The target was a DUF2288 domain-containing protein from Pseudomonadota.

Target sequence: MTNPKEILRAKVNLETAQMQWREMQRYFASGAAIFVAPELDLVETAYQMSEDNAPLISQWMAAGQFGKVTDEQAQVWWDADAVLWAVVVSPWVLVQPAGDDN

Starting minibinder sequence: SRERRRRRALRKFRELKRRLFEFYSRRERFAFKDRNLRGLFLMALFKVERVEESGNVQAIRYFNRALDFILREAEREEREREEAQ

Predicted complex (target, then binder):
Amino acid sequence: MTNPKEILRAKVNLETAQMQWREMQRYFASGAAIFVAPELDLVETAYQMSEDNAPLISQWMAAGQFGKVTDEQAQVWWDADAVLWAVVVSPWVLVQPAGDDN
Amino acid sequence: SRERRRRRALRKFRELKRRLFEFYSRRERFAFKDRNLRGLFLMALFKVERVEESGNVQAIRYFNRALDFILREAEREEREREEAQ
Repeated sequence: MTNPKEILRAKVNLETAQMQWREMQRYFASGAAIFVAPELDLVETAYQMSEDNAPLISQWMAAGQFGKVTDEQAQVWWDADAVLWAVVVSPWVLVQPAGDDN
Repeated sequence: SRERRRRRALRKFRELKRRLFEFYSRRERFAFKDRNLRGLFLMALFKVERVEESGNVQAIRYFNRALDFILREAEREEREREEAQ
């Protein structure tokens, strides 16, 4: 019997992709674009958000590692024509700048 | 080092890709008991060459994690079906 949580984690892994920031302006304008710090595992973060793990999300927010993309950050990424790692956790899109491994 | 991690990821990817196509070639596409697992398998099959062509090590690492799980579970279902015969 296949573990449903592992099914979801695999799905998140398959759906994570690089996207241009300029293509995500609808999410940013609606407040749906969420920053994920480079030191976090984007897939694990998306999984935990989809599971509604409020305590863990709160810890990341308090540490400055998770939260809505700011106007300042959005402008930086726009000017640089940035490509980011992205995964949709509807109605949100989580975005992460390239880390040490890229 | 970064280069050693890259080489390991690519080597693992090639092995997992090989297993993916070998499993698919054995036929009986409707043999999956778990419908969600079948969906993941088909999604992986659809995406694997595009991920390979990207040349992006992090994309390959994400994909490897999914492939490893999918293939272990697919092979487990196959073994269980054969034992039940």

All structures were generated by a model, and their effects on binding were computed, not measured.

The first trial made the change Leu40→Phe in binder helix 2, where leucine rested against target Ile7, Ala10 and Lys11. The variant was predicted to bind far worse than its parent, the starting design. It could not be placed reliably on the target, perhaps because a rigid ring was too bulky for this helical surface.

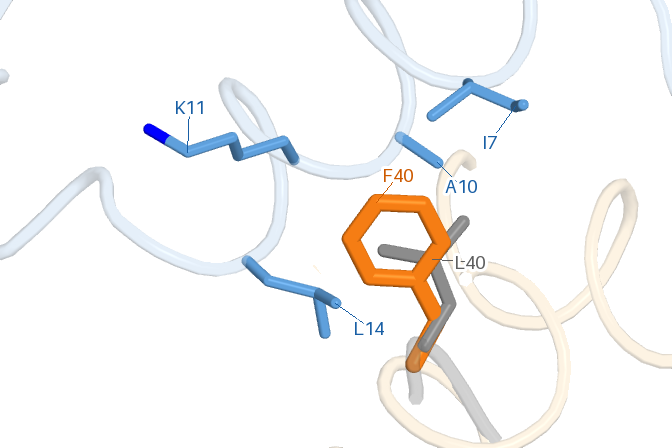
Leu40→Phe, with the old side chain in gray, the new one in orange, and target Ile7, Ala10, Lys11 and Leu14 in blue. Each close-up shows one of several predicted models, with close polar atoms joined by dashes; the text counts only contacts that most of the models share.

The second trial combined Tyr62→Val and Phe69→Arg in binder helix 3. Tyrosine had touched target Thr16, Val43 and Trp85, while phenylalanine covered target Thr2, Glu6, Ile7 and Ala10. The pair was a large loss for predicted binding. No dependable arrangement emerged. Removing both rings probably stripped away hydrophobic packing, though their effects could not be separated here.

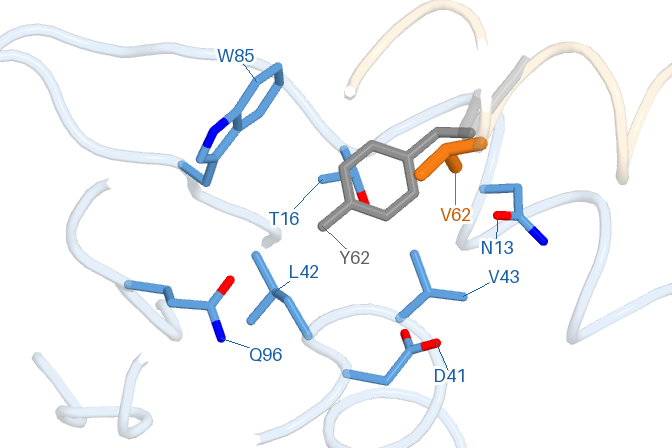
Tyr62→Val near target Thr16, Val43 and Trp85, with the variant laid onto the parent's pose.

In the third trial, the binder was changed by Ala44→Leu in helix 2, where alanine just grazed target Leu14. What followed was severe impairment of modelled binding. The variant's placement was uncertain, and there may have been no room for a larger side chain.

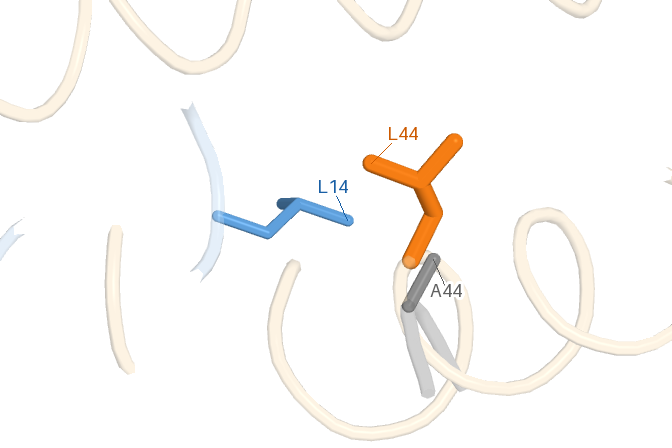
Ala44→Leu beside target Leu14.

The fourth trial introduced Gly55→Gln in a binder loop, at a position with no consistent target contact. The predicted outcome, compared with the parent, was a gain, and the variant became the new parent. Glutamine also stayed clear of the target, so contacts did not explain the result. Replacing glycine may have made the loop less flexible.

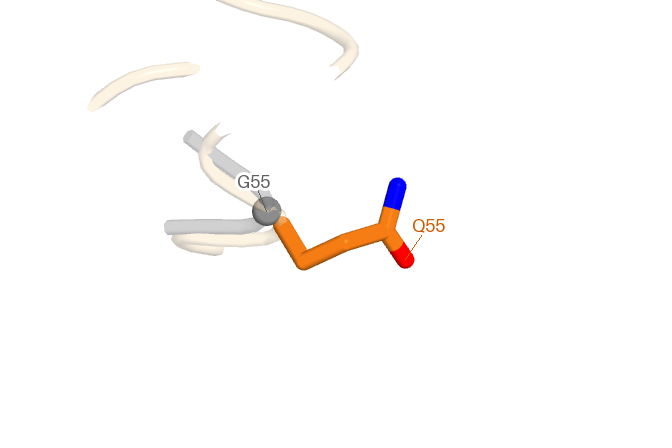
Gly55→Gln, with no target residue close enough to draw.

The fifth trial made Tyr62→Gln, replacing the binder ring that lay against target Thr16, Val43 and Trp85. Scoring suggested much poorer binding, and the parent was kept. The model found no trustworthy binding position. A flexible, polar amide was probably a poor substitute for a broad aromatic face on this largely hydrophobic patch.

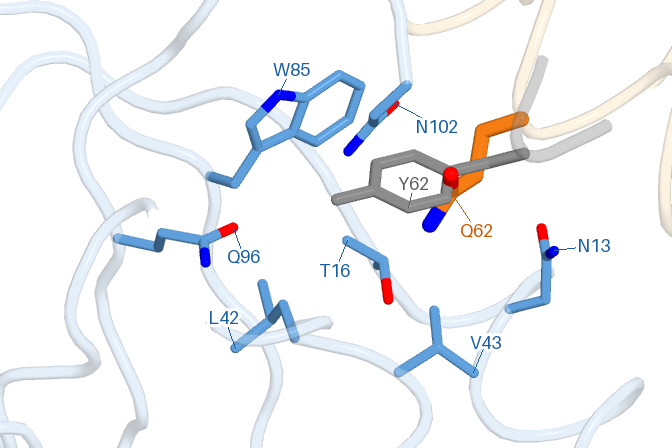
Tyr62→Gln among target Thr16, Leu42, Val43 and Trp85.

The sixth trial made Phe46→Ala in binder helix 2, where the ring had no lasting contact with the target. Upon this change, the complex was predicted to form more readily, and the variant became the parent. Alanine did not reach the target either, but binder Leu40 picked up a contact with target Ala10, also seen in the starting design. The helix may have settled differently.

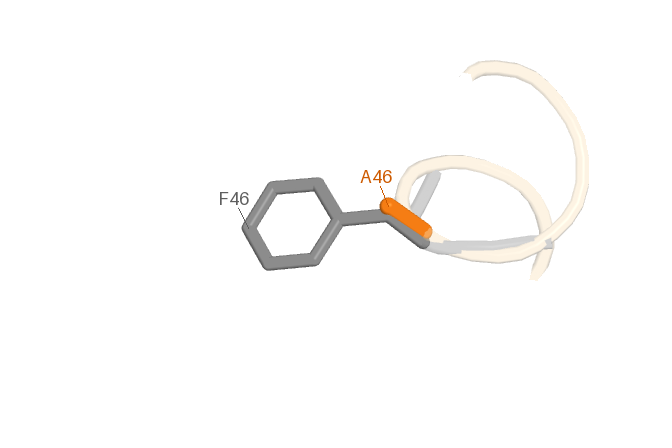
Phe46→Ala, with no target residue within drawing range.

The seventh trial made Asn56→Phe in a binder loop. Asparagine had hydrogen-bonded to target Gln18 and leaned on target Trp85. The modelled interface was far worse, and the change was dropped. Phenylalanine touched target Gln18 and Asn102 but made neither original interaction, and binder Arg76 lost a hydrogen bond to target Thr2. The ring probably fitted poorly where a compact, polar residue had sat.

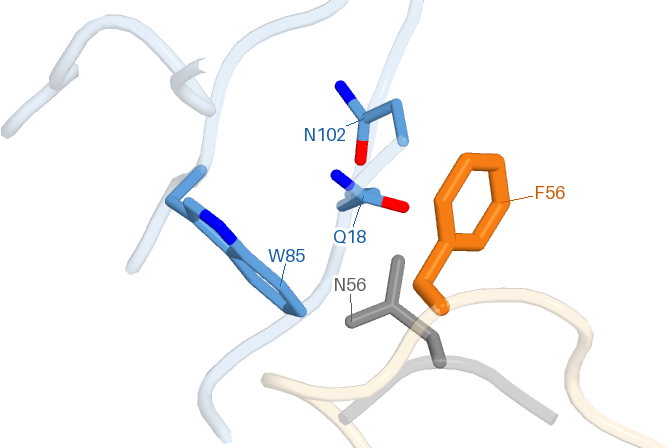
Asn56→Phe near target Gln18, Trp85 and Asn102.

The eighth trial paired Phe23→Leu in binder helix 1 with Gly39→Glu in helix 2. Neither old residue regularly met the target. Together they were a gain for predicted binding, and both entered the parent. The new residues added no target contacts to explain it. Glutamate favors a helix more than glycine does, which might have helped, but neither change was tested alone.

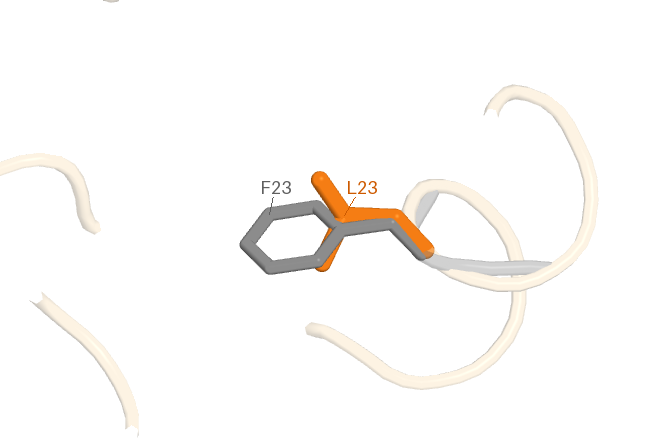
Phe23→Leu, with no target residue near enough to show.

In the ninth trial, the binder was changed by Lys33→Asp, at a loop position without a regular target partner. No net effect on binding was predicted, and the parent stayed. Aspartate found no partner either, which probably explained why reversing the charge mattered so little.

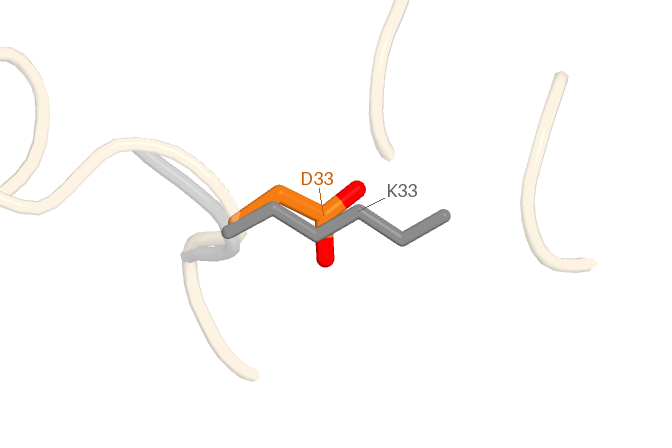
Lys33→Asp, with no target residue in drawing range.

The tenth trial combined Asn56→Trp in the binder loop with Gln58→Phe in helix 3. Both old residues touched target Trp85, and asparagine also hydrogen-bonded to target Gln18. Against the parent, the computed outcome was a heavy loss. Trp56 made no stable contact, Phe58 met target Gln18, and binder Lys47 lost a hydrogen bond to the backbone of target Thr16. New contacts from binder Asp34 to target Met1 and Thr2, and from binder Ala44 to target Leu14, suggested that the bulky pair had shifted the binder.

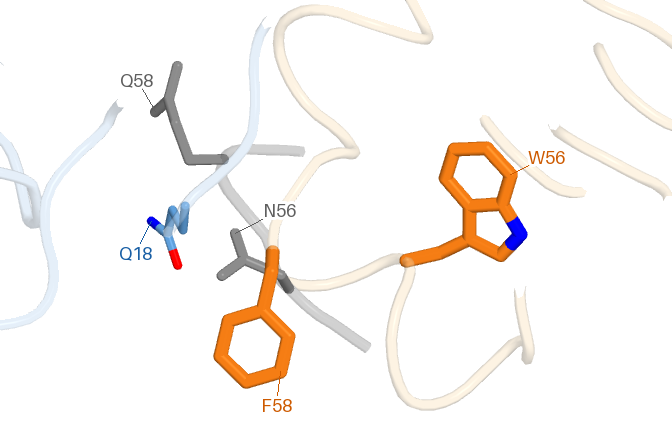
Asn56→Trp and Gln58→Phe near target Gln18, with the parent laid onto the new pose.

The eleventh trial made Leu40→Met, replacing the binder leucine that sat on target Ile7, Ala10 and Lys11. Scoring suggested poorer binding, so leucine stayed. Methionine kept those partners and reached target Leu14, while binder Arg65 and Ala66 settled against target Asn13. However, binder Leu37 left target Ile7, Ala66 left target Ala10, and Lys47 lost its bond to target Thr16. Like phenylalanine, methionine reaches farther than leucine and may have disturbed a close fit.

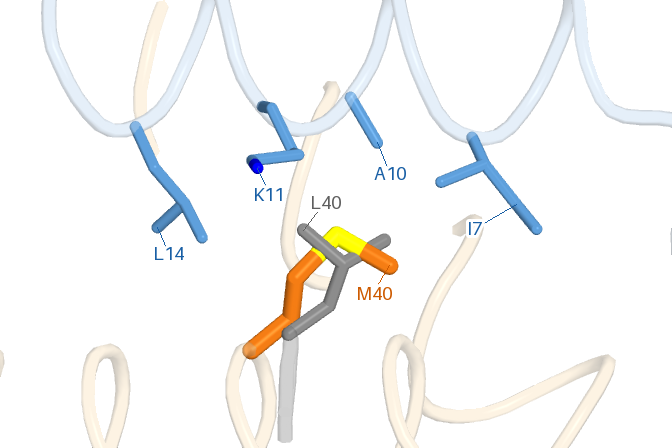
Leu40→Met beside target Ile7, Ala10, Lys11 and Leu14.

The twelfth trial made Arg65→Tyr in binder helix 3. Arginine had formed a hydrogen bond with target Asn13 and a salt bridge with target Asp41. Upon this change, the complex was expected to form less readily, and the parent was retained. Tyrosine lay against target Arg9 and Asn13 but had no positive charge for Asp41, a likely cause of the loss. Binder Arg5, Leu40 and Lys47 also lost their links to target Asp101, Ala10 and Thr16, respectively.

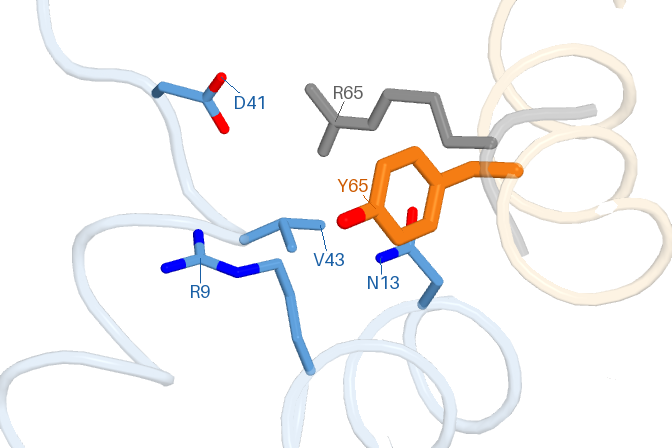
Arg65→Tyr near target Arg9, Asn13 and Asp41.

The thirteenth trial took Tyr62→Val on its own, removing the binder ring from target Thr16, Val43 and Trp85. This variant was predicted to bind far worse and was set aside. Valine touched target Asn13 and Trp85 but seemed too short to span the patch. Binder Asn56 also parted from target Trp85, Arg65 from target Asp41, and Ala66 from target Ala10, suggesting that the ring had helped position its neighbors.

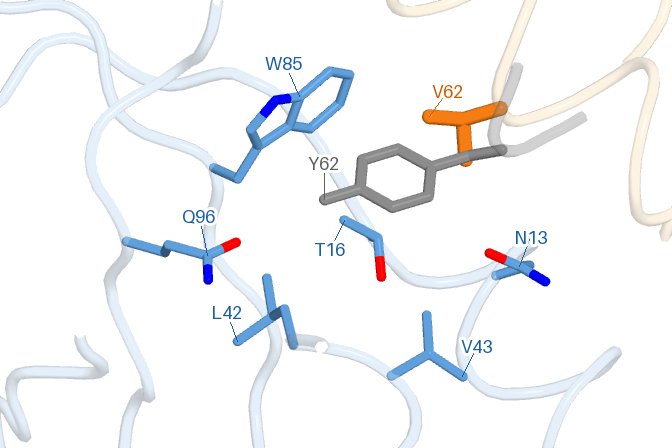
Tyr62→Val among target Asn13, Thr16, Val43 and Trp85.

The fourteenth trial made Arg65→Lys, at the binder position bonded to target Asn13 and Asp41. This was a loss for modelled binding, so arginine remained. Lysine kept the charge yet only brushed those residues. Taken with the tyrosine result, this suggested that the site needed the reach and hydrogen-bonding geometry of arginine's guanidinium group.

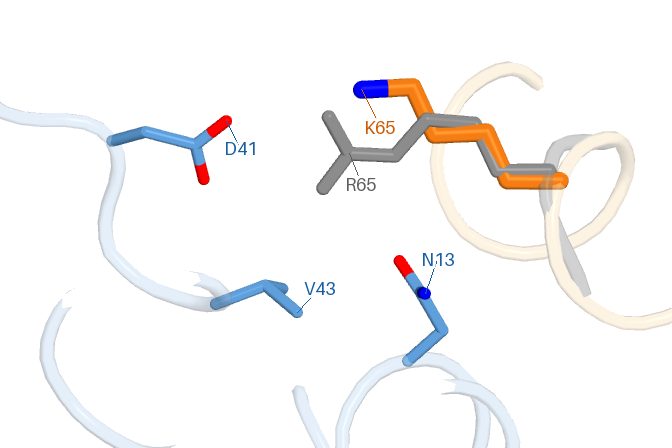
Arg65→Lys near target Asn13 and Asp41.

In the fifteenth trial, the binder was changed by Arg2→Met in helix 1, where arginine by then only skimmed target Asp100 and Asp101. Essentially no effect on binding was predicted, and the parent stood. Methionine stayed off the target, but such glancing contacts had probably contributed little.

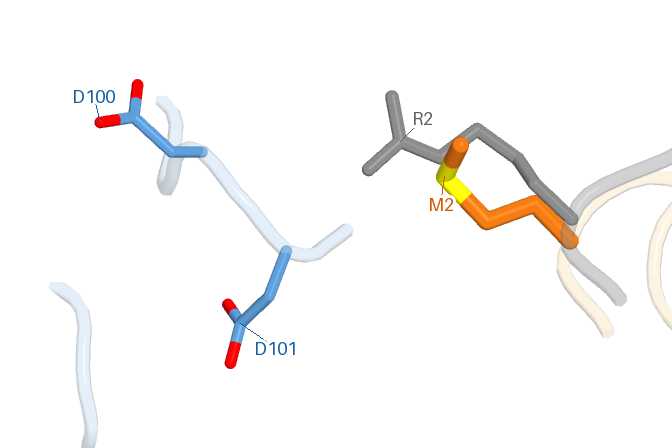
Arg2→Met near target Asp100 and Asp101.

The sixteenth trial made Arg5→Lys in binder helix 1, where arginine formed a salt bridge with target Asp101. Relative to the parent, the predicted outcome was a wash, and the change was not kept. Lysine made only faint contact with Asp101. A salt bridge to the target's probably mobile tail may have been worth little.

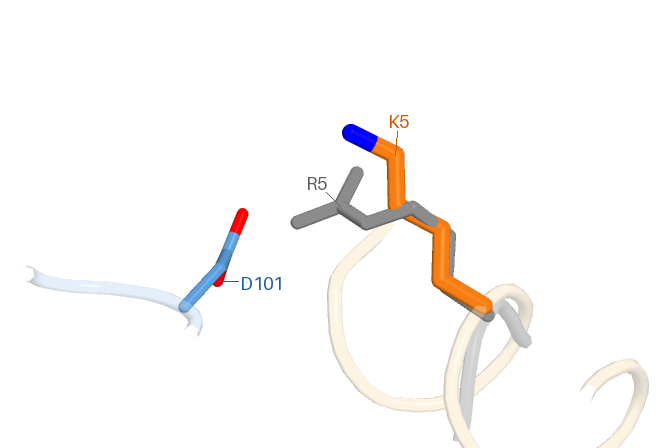
Arg5→Lys beside target Asp101.

The seventeenth trial made Arg27→Leu in binder helix 1, at a position that did not engage the target. Scoring suggested essentially unchanged binding, and the parent was kept. Leucine also remained outside the interface, where the added hydrophobic surface apparently had nothing to offer.

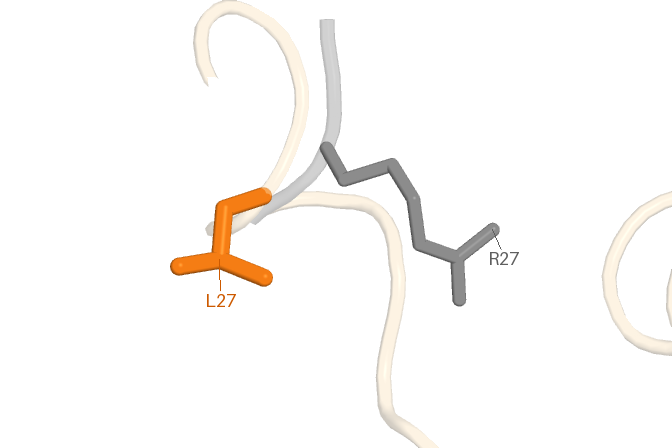
Arg27→Leu, with no target residue close enough to appear.

The eighteenth trial made Tyr62→Trp, exchanging the binder ring that rested on target Thr16, Val43 and Trp85. Upon this change, the complex was predicted to form more readily, and the variant replaced the parent. Tryptophan kept those partners, added target Leu42, hydrogen-bonded to target Asp41 and made a backbone hydrogen bond with target Asn13. Binder Ala66 moved from target Ala10 to Asn13, and the hydrogen bonds from binder Asn56 to target Gln18 and from Arg65 to target Asn13 disappeared. The larger ring and its NH donor probably outweighed those losses, consistent with the poor showing of valine and glutamine.

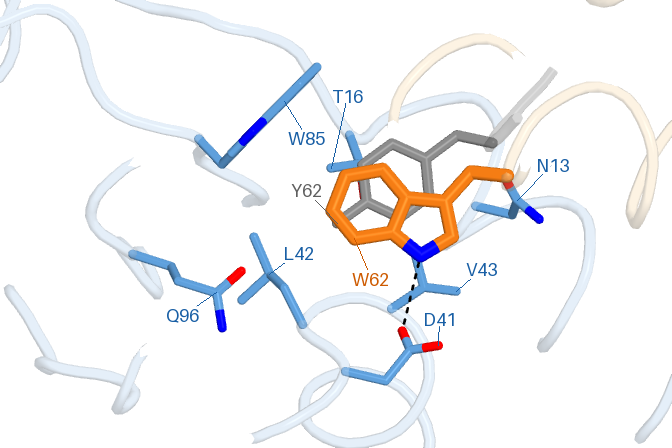
Tyr62→Trp among target Asn13, Thr16, Asp41, Leu42, Val43 and Trp85.

That variant was the best overall, carrying Phe23→Leu, Gly39→Glu, Phe46→Ala, Gly55→Gln and Tyr62→Trp. Its interface was modelled with confidence, and its predicted binding was far better than the starting design's.

Final sequence: SRERRRRRALRKFRELKRRLFELYSRRERFAFKDRNLRELFLMALAKVERVEESQNVQAIRWFNRALDFILREAEREEREREEAQ

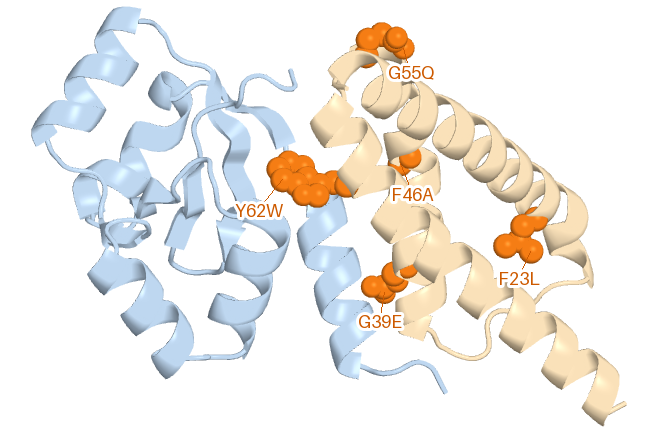
The final complex, with the target in pale blue, the binder in pale orange, and side chains differing from the start as orange spheres.

For this target, the predictions favored a large aromatic at binder position 62, with tryptophan the best tried, covering target Thr16, Leu42, Val43 and Trp85 and bonding to Asp41. They favored leucine at 40 against target Ile7, Ala10 and Lys11, arginine at 65 for target Asp41, a small residue at 44, and compact asparagine at 56 beside target Trp85. Binder Phe69 covered the target's N-terminal region, Met43 and Phe63 met target Leu14, and Lys47 bonded to the target backbone, though none was tested alone. Changes away from the interface helped for uncertain reasons, while single changes at binder positions 2, 5, 27 and 33 mattered little. The predictions argued against longer or bulkier residues at 40, 44 and 56, small or polar nonaromatic ones at 62, and replacing Arg65, even with lysine.